# Reading an antibody interface with an SseB N-terminal domain protein

The target is an SseB protein N-terminal domain-containing protein from Corynebacterium, possibly a single domain of it.

Target sequence: MGILDSLRNLLGADAVPRLVDYPEELAMTEVDALEVHTAHITPDTKEILVIITLDPRAFRLAKSTTEPLRMTCGKNRPVTWIPVRKEALPALDPTLGWIIPLSPATREELSALDDDTAEVELKSVNVGLVVTEVVI

Starting antibody Fv, VH and VL: VH: EVQLVQSGAEVKKPGESLKISCKGSGYDFDNAFIGWVRQMPGKGLEWMGIINEAFIYLRYSPSFQGQVTISADKSISTAYLQWSSLKASDTAMYYCARLDIDKNKFTGFDYWGQGTLVTVSS VL: QSVLTQPPSVSGAPGQRVTISCTGSSSNIGDGNEVHWYQQLPGTAPKLLIYGNDDRPSGVPDRFSGSKSGTSASLAITGLQSEDEADYYCQSADIRLKRYVFGGGTKLTVL

Modelled complex:
């Protein structure tokens, strides 16, 4: 029995944040811009807002992926988008980088965004997106 | 200044239990992972697992899953490594090390504890 | 066998340049994963020497440098000094094995 299962027994299934399982299949792509920042966690809150700055192609890939997708950009931490059946929190994984769970609600929310969206704060997951053109 | 201070050396017999500790200071304990690394005598470094209690995050290397227990108590900024029944093959140096969360890049394990030598012999 | 392969030992004279190789595979170094390097002086804990392939933490002299190409990485030490005598480990993530992997270590001897 893992630590998450013990907490679920104590607090109830809907109260425990779900840790996304490591995917068996993982697509990979290098993108031109990818940076992640987080809002600081204060002692009074447990909420982390994950702010992802990405190029327009990376944004379109995140909108359209139906399978686990690991994005990389040079030496920056990867962002891994993982389709899930139930809402979960973003998490930092030592190997996958930032895991962004794509619940059905989140995939629907992303698909509704115009391709020219400059920035958005998602309602279904604690994620903000900033879409930036790469300047070379 | 960031420090990780580990509990002292242990001499044990096979079958005994043991819990060793790693106390962090000089940083926000919730904003970093603590990893455990084994170094057997005369051997290299082996990653055992990693924890962040604030994110309720715990992952073991497959080689160590079910062999040890990793835990933390964030109220005292302390991570633990524990055996329910030690074996002679558990004789090794055990390090804790910090992996920072708030950077945009992986920084590797940027601060290490001094190590805890565990000796298991009959 | 270590997943990341390092030579068991290297040596050099004071003032010389040495390199330590770290050879991986497509599932670790070759998959865009960053390489970190650690120095372990005799009887001490490891210390982060290089992170993110080629970045130095504050306090690490610039005579230590790292590089990465394809499935391999390299640590270079110039102006070799007697205090550089230590064991050196590379480290990367491995996506297939779902864990961090360390190289087997390289003992550097200063002659």
């Amino acid at each position: 029995m893992g630590i998450l299962d013990s907490l679920r027994n104590l607090l109830g299934a809907d109260a425990v944040p779900r840790l996304v399982d490591y995917p068996e299949e993982l697509a990979m792509t290098e993108v031109d811009a990818l940076e992640v920042h987080t809002a600081h966690i204060t002692p009074d809150t447990k909420e982390i807002l994950v702010i992802i700055t990405l190029d327009p192609r990376a944004f379109r890939l995140a909108k359209s992926t139906t399978e686990p997708l690991r994005m990389t950009c040079g030496k920056n931490r990867p962002v891994t988008w993982i389709p899930v059946r139930k809402e979960a929190l973003p998490a930092l994984d030592p190997t996958l980088g930032w895991i962004i769970p794509l619940s059905p609600a989140t995939r629907e929310e992303l698909s509704a965004l115009d391709d020219d969206t400059a920035e958005v704060e998602l309602k279904s997951v604690n994620v903000g997106l900033v879409v930036t053109e790469v300047v070379i | 200044e960031v420090q990780l201070v580990q509990s002292g050396a242990e001499v044990k017999k096979p079958g005994e239990s043991l819990k060793i500790s790693c106390k962090g200071s000089g940083y926000d304990f919730d904003n970093a992972f603590i990893g455990w690394v084994r170094q057997m005598p005369g051997k290299g470094l082996e990653w055992m697992g990693i924890i962040n209690e604030a994110f309720i995050y715990l992952r073991y290397s497959p080689s160590f899953q079910g062999q040890v227990t990793i835990s933390a108590d964030k109220s005292i900024s302390t991570a633990y490594l524990q055996w329910s029944s030690l074996k002679a093959s558990d004789t090794a140096m055990y390090y804790c090390a910090r992996l920072d969360i708030d950077k945009n890049k992986f920084t590797g394990f940027d601060y290490w504890g001094q190590g805890t030598l565990v000796t298991v012999s009959s | 066998q270590s997943v990341l392969t390092q030579p068991p030992s290297v040596s050099g004279a004071p003032g010389q340049r040495v390199t330590i190789s770290c050879t991986g595979s497509s599932s670790n170094i070759g998959d865009g994963n960053e390489v970190h390097w650690y120095q372990q002086l005799p009887g001490t804990a490891p210390k982060l020497l290089i992170y993110g392939n080629d970045d130095r933490p504050s306090g690490v002299p610039d005579r230590f440098s790292g590089s990465k190409s394809g499935t391999s990485a390299s640590l270079a030490i110039t102006g070799l000094q007697s205090e550089d005598e230590a064991d050196y480990y590379c480290q990367s993530a491995d996506i297939r094995l779902k864990r961090y992997v360390f190289g087997g270590g390289t003992k550097l001897t200063v002659l």

The site spans strands and loops of the target. It includes the basic Arg70, Lys75 and Arg77, the stretch from Leu92 to Thr95, and the aromatic Tyr22 and Trp98.

Binder residues are always marked VH or VL, and all others belong to the target. Numbering runs sequentially along each chain. Every structure and binding change here is computed, and none is measured in the lab. Each mutant is built on the working design, the best so far, and compared with it.

## 1. VH R59Y and VL D55L

Q: In which direction do VH R59Y and VL D55L move predicted binding?

A: Downward, so the starting design stays. VH Arg59 forms a salt bridge with Asp93 and lies against Tyr22, while VL Asp55 pairs with Lys75. The mutant cannot be placed reliably on the target. Lost charge pairing is a plausible cause, though neither substitution is tested alone.

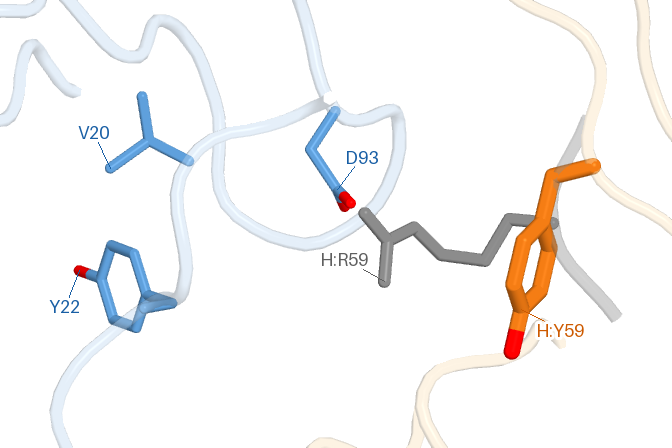
VH R59Y beside target Val20, Tyr22 and Asp93, with the old side chain gray, the new one orange and target residues blue. Dashes in these pictures mark polar contacts in a single prediction; the text counts only contacts that most of the models share.

## 2. VH F106H

Q: Is the VH F106H mutant predicted to bind more tightly than the working design?

A: No, about as tightly, and it is not kept. VH Phe106 rests against Arg77, Pro78, Pro94 and Gly97. Histidine instead hydrogen-bonds to the Pro94 backbone, while VH Phe33 and VH Leu99 close in on that proline. The gains and losses seem to balance.

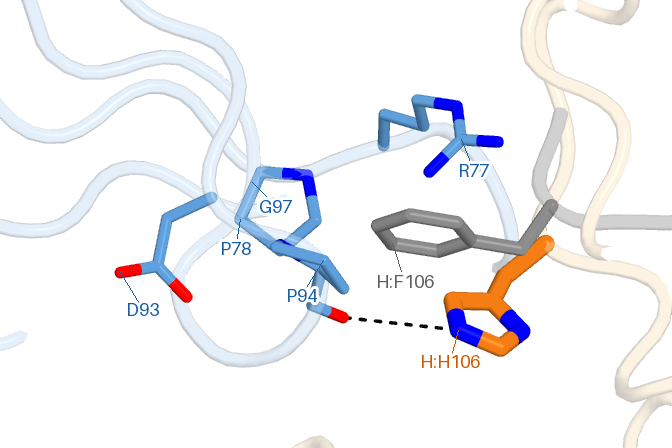
VH F106H among target Arg77, Pro78, Pro94 and Gly97.

## 3. VH I101Y and VH N104H

Q: Do VH I101Y and VH N104H leave predicted binding unchanged?

A: No, it falls sharply, and both are dropped. VH Ile101 contacts Leu92. VH Asn104 sits against Glu35 and hydrogen-bonds to Asn76 and, backbone to backbone, to Arg77. Bulkier rings may not fit here, but the mutant yields no dependable structure to show it.

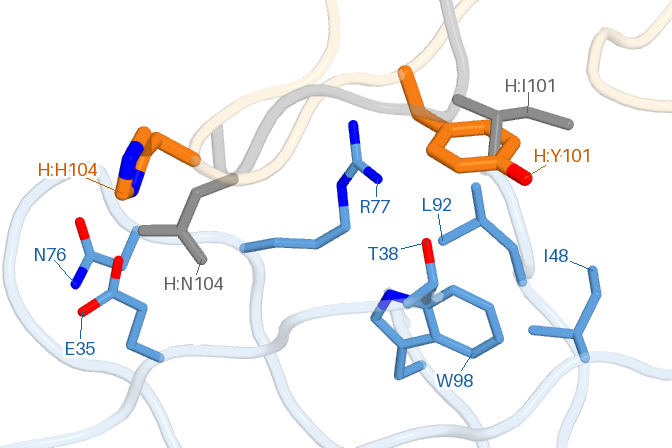
VH I101Y and VH N104H with target Glu35, Asn76, Arg77 and Leu92.

## 4. VL D31R

Q: Does VL D31R cost us anything in predicted binding?

A: No, it holds, and the working design stays. VL Asp31 touches Met28 and bonds through its backbone to Arg70. Arginine reaches the Leu26 backbone instead. Elsewhere, VH Asn31 gains a hydrogen bond to Thr38 and VL Tyr100 loses its bond to Pro94, apparently an even trade.

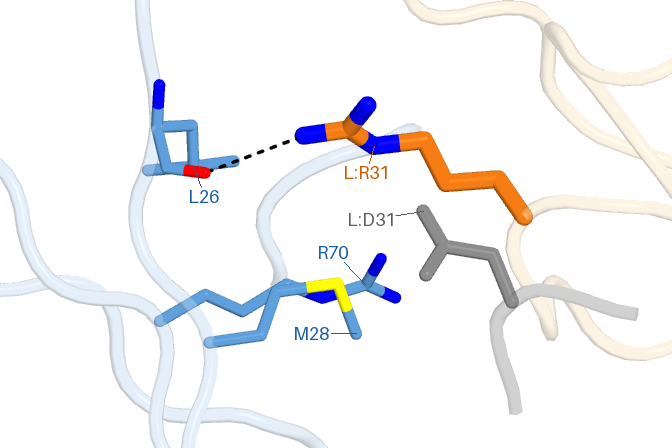
VL D31R near target Leu26, Met28 and Arg70.

## 5. VH L99E

Q: Should we expect VH L99E to be a downgrade from the working design?

A: No, it is a predicted upgrade and is carried forward. VH Leu99 only grazes Pro94, whereas glutamate forms a salt bridge with Arg77. The gain probably comes from turning an underused hydrophobic side chain into a partner for that positive charge.

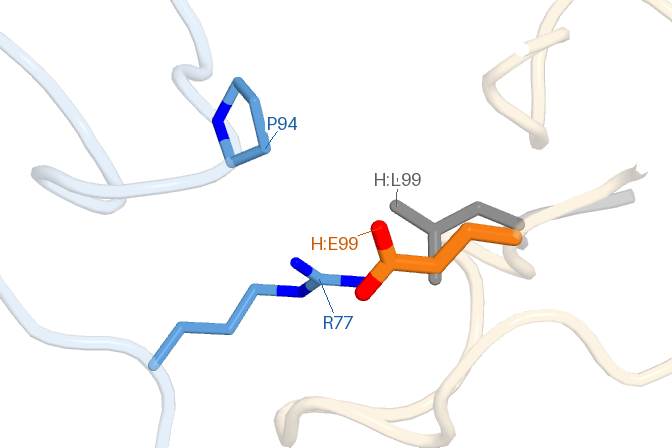
VH L99E with target Arg77 and Pro94.

## 6. VH K103P

Q: Which way does modelled binding move with VH K103P?

A: Upward, and proline joins the working design. VH Lys103 makes only marginal contact with Arg77, while the proline's backbone hydrogen-bonds to Trp98. The backbones of VH Asp102 and VH Lys105 now bond to Arg77, although VH Asp100 loses that bond and VH Ile56 leaves Leu4. Proline restricts backbone rotation and may settle CDR-H3 into a suitable shape.

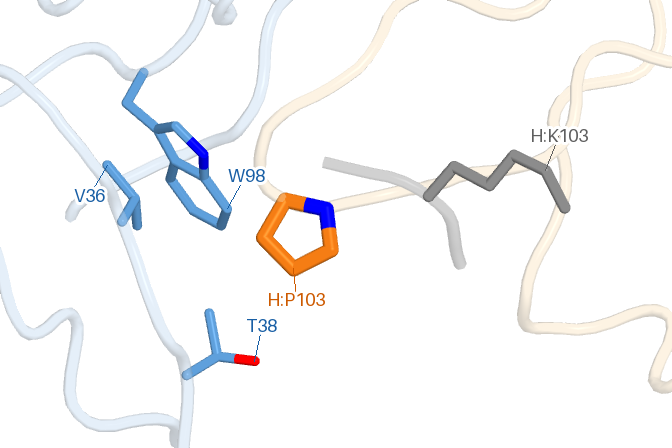
VH K103P near target Val36, Thr38 and Trp98, with the old binder laid onto the new pose.

## 7. VH K105Q and VL D54Y

Q: Do VH K105Q and VL D54Y give tighter predicted binding?

A: No, far weaker, and neither is kept. The backbone bond from VH Lys105 to Arg77 goes, with glutamine only brushing Lys75 and Arg77. The salt bridge from VL Asp54 to Lys75 also goes, and tyrosine finds no lasting partner. The binder shifts, and VL Ile95 leaves Arg70. Losing hold of this basic loop probably matters, but we cannot divide the blame.

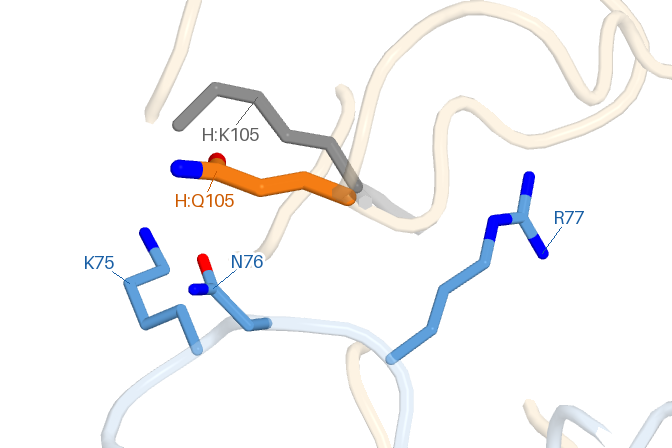
VH K105Q beside target Lys75, Asn76 and Arg77.

## 8. VH F106W and VL D31W

Q: Is computed binding unchanged by VH F106W and VL D31W?

A: No, it goes down, so both are set aside. VH Trp106 keeps contact with Arg77 and Pro78 and adds Pro94. VL Trp31 covers Leu26, Met28 and Arg70, but lacks the aspartate's backbone bond and salt bridge to Arg70. VH Ile50, VL Glu34 and VL Ile95 lose packing, so the larger rings may be displacing other contacts.

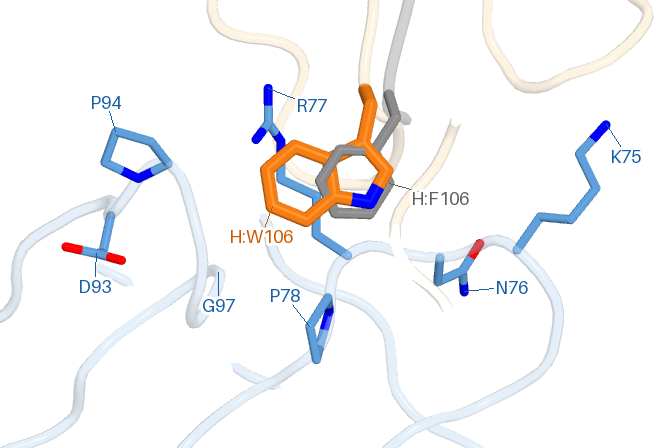
VH F106W among target Arg77, Pro78 and Pro94.

## 9. VH Y57F and VL E34N

Q: Is there a predicted binding cost to VH Y57F with VL E34N?

A: No, a gain, and both are carried forward. Without the hydroxyl, VH Phe57 gives up a hydrogen bond to Asp93 but still lies against Asp93 and Pro94. VL Asn34 keeps the glutamate's contact with Lys75 and adds a hydrogen bond to its backbone. VH Ile56 also regains Leu4. The new bond may help, though the result belongs to the pair.

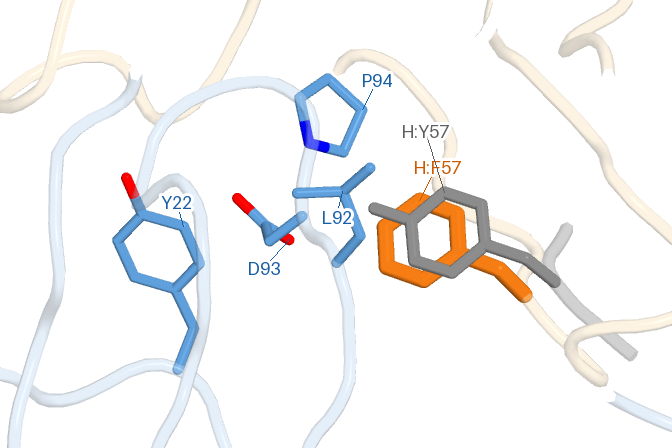
VH Y57F with target Tyr22, Leu92, Asp93 and Pro94.

## 10. VH I56S and VH F106D

Q: Should the mutant with VH I56S and VH F106D count as a predicted downgrade?

A: No, an upgrade, and it becomes the working design. VH Ile56 contacts Leu4 and Val16, whereas serine holds nothing consistently. VH Phe106 lies against Arg77 and Pro78, whereas aspartate only skims Arg77. The binder shifts, and VH Asn104 trades packing against Val36 for packing and a hydrogen bond with Asn76. Negative charge may suit this basic loop, but the substituted residues' own contacts do not explain the gain.

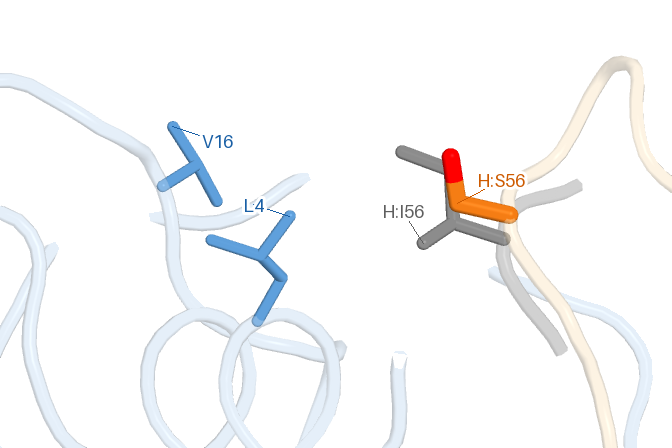
VH I56S near target Leu4 and Val16.

## 11. VL K98Y

Q: Does VL K98Y send predicted binding up or down?

A: Neither, so lysine stays. VL Lys98 touches Tyr22, and tyrosine extends that contact to Pro23 and Leu96, hydrogen-bonding to the Pro23 backbone. As the binder moves, VH Arg59 gains bonds to Val20 and Tyr22, but VL Asp31 loses its salt bridge with Arg70. A broader contact need not mean tighter predicted binding.

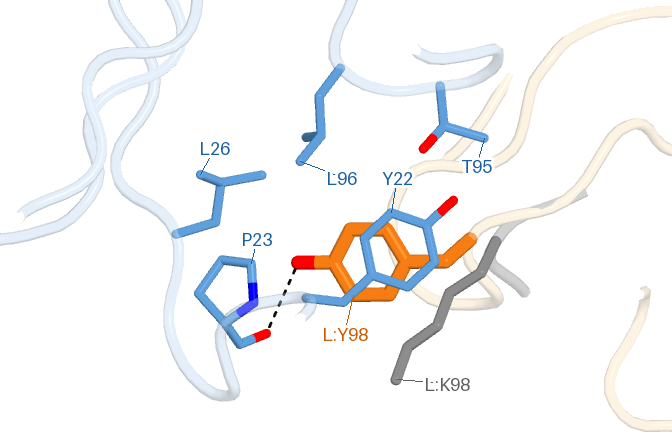
VL K98Y beside target Tyr22, Pro23 and Leu96.

## 12. VH F33H

Q: Is the VH F33H mutant expected to bind more tightly?

A: No, just about as tightly, and it is not adopted. VH Phe33 rests on Pro94, while histidine meets Leu92 in a shifted pose. VH Trp47 picks up Pro94 and VH Phe57 reaches Ala91 and Leu92. These contacts perhaps offset the losses, which include the salt bridge between VL Asp31 and Arg70.

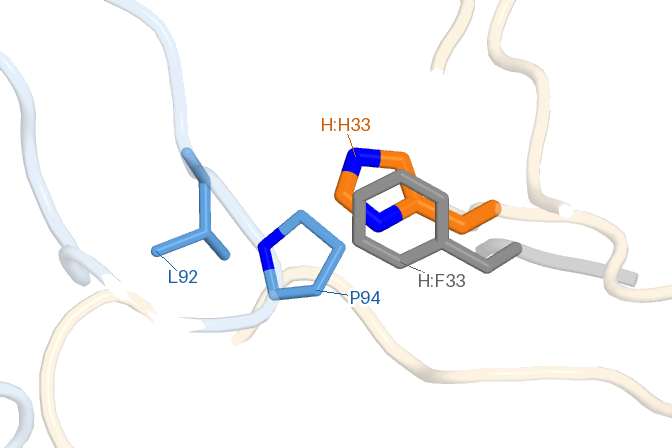
VH F33H with target Leu92 and Pro94.

## 13. VL Y100I

Q: Does VL Y100I leave modelled binding where it is?

A: No, it goes down, and tyrosine is retained. VL Tyr100 lies against Pro94, whereas isoleucine scarcely reaches Thr95. Aromatic faces pack well against proline rings, and the shorter, branched side chain probably cannot supply that surface.

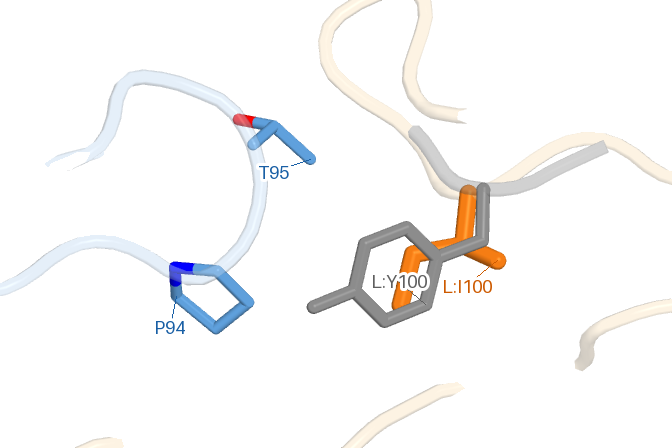
VL Y100I beside target Pro94 and Thr95.

## 14. VH D106P

Q: Does VH D106P cost us any predicted binding?

A: Yes, so aspartate stays. VH Asp106 touches Arg77 lightly, and proline makes no stable contact. VH Lys105 loses its backbone bond to Arg77, and new packing by VH Phe55 and VH Phe57 does not appear to compensate. Proline may distort the neighbouring backbone, and removing the charge may also matter.

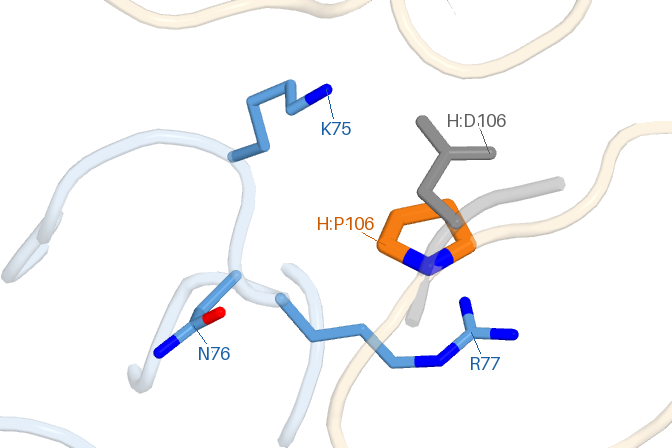
VH D106P near target Lys75, Asn76 and Arg77.

## 15. VH I101F and VL D94S

Q: Do VH I101F and VL D94S amount to a predicted downgrade?

A: No, essentially a lateral move, and the working design stands. VH Ile101 now only grazes Arg77 and Leu92, while phenylalanine settles against Leu92 and Trp98. VL Ser94 loses the aspartate's faint contact with Thr95. VH Pro103 and VL Ile95 gain packing, but VL Asp31 loses its salt bridge with Arg70, so the effects may cancel.

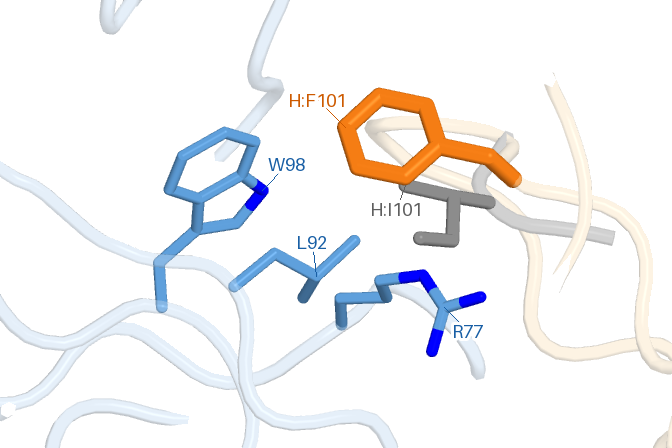
VH I101F with target Arg77, Leu92 and Trp98.

## The best design and what the target wants

Mutant 10 is the best of the series, with far better predicted binding than the start. It carries VH I56S, Y57F, L99E, K103P and F106D, together with VL E34N.

Final sequence: VH: EVQLVQSGAEVKKPGESLKISCKGSGYDFDNAFIGWVRQMPGKGLEWMGIINEAFSFLRYSPSFQGQVTISADKSISTAYLQWSSLKASDTAMYYCAREDIDPNKDTGFDYWGQGTLVTVSS VL: QSVLTQPPSVSGAPGQRVTISCTGSSSNIGDGNNVHWYQQLPGTAPKLLIYGNDDRPSGVPDRFSGSKSGTSASLAITGLQSEDEADYYCQSADIRLKRYVFGGGTKLTVL

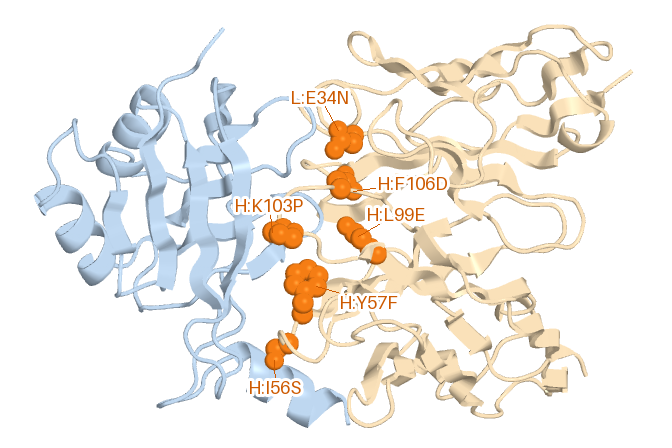
The whole final complex, with the target pale blue, the binder pale orange and side chains that differ from the start as orange spheres.

The predictions favor acidic and hydrogen-bonding groups around the target's Lys75, Asn76 and Arg77. VH Glu99 pairs with Arg77, which also bonds to the CDR-H3 backbone. That loop does well with proline at VH 103 and a compact amide at VH 104 facing Asn76. VL Asp54 and VL Asp55 pair with Lys75, and VL Asn34 bonds to its backbone.

Around Pro94, the models favor aromatic packing, most clearly from VL Tyr100, supported by VH Phe33 and VH Phe57. VH Arg59 supplies a positive partner for Asp93. There is more latitude at VL 31, VL 98 and VH 33, where the single substitutions tried make little predicted difference.

The predictions argue against isoleucine at VL 100 and proline at VH 106. Less certainly, since the evidence comes from paired substitutions, they discourage removing the charged partners of Lys75 and Asp93, placing rings at both VH 101 and VH 104, or placing tryptophan at both VH 106 and VL 31.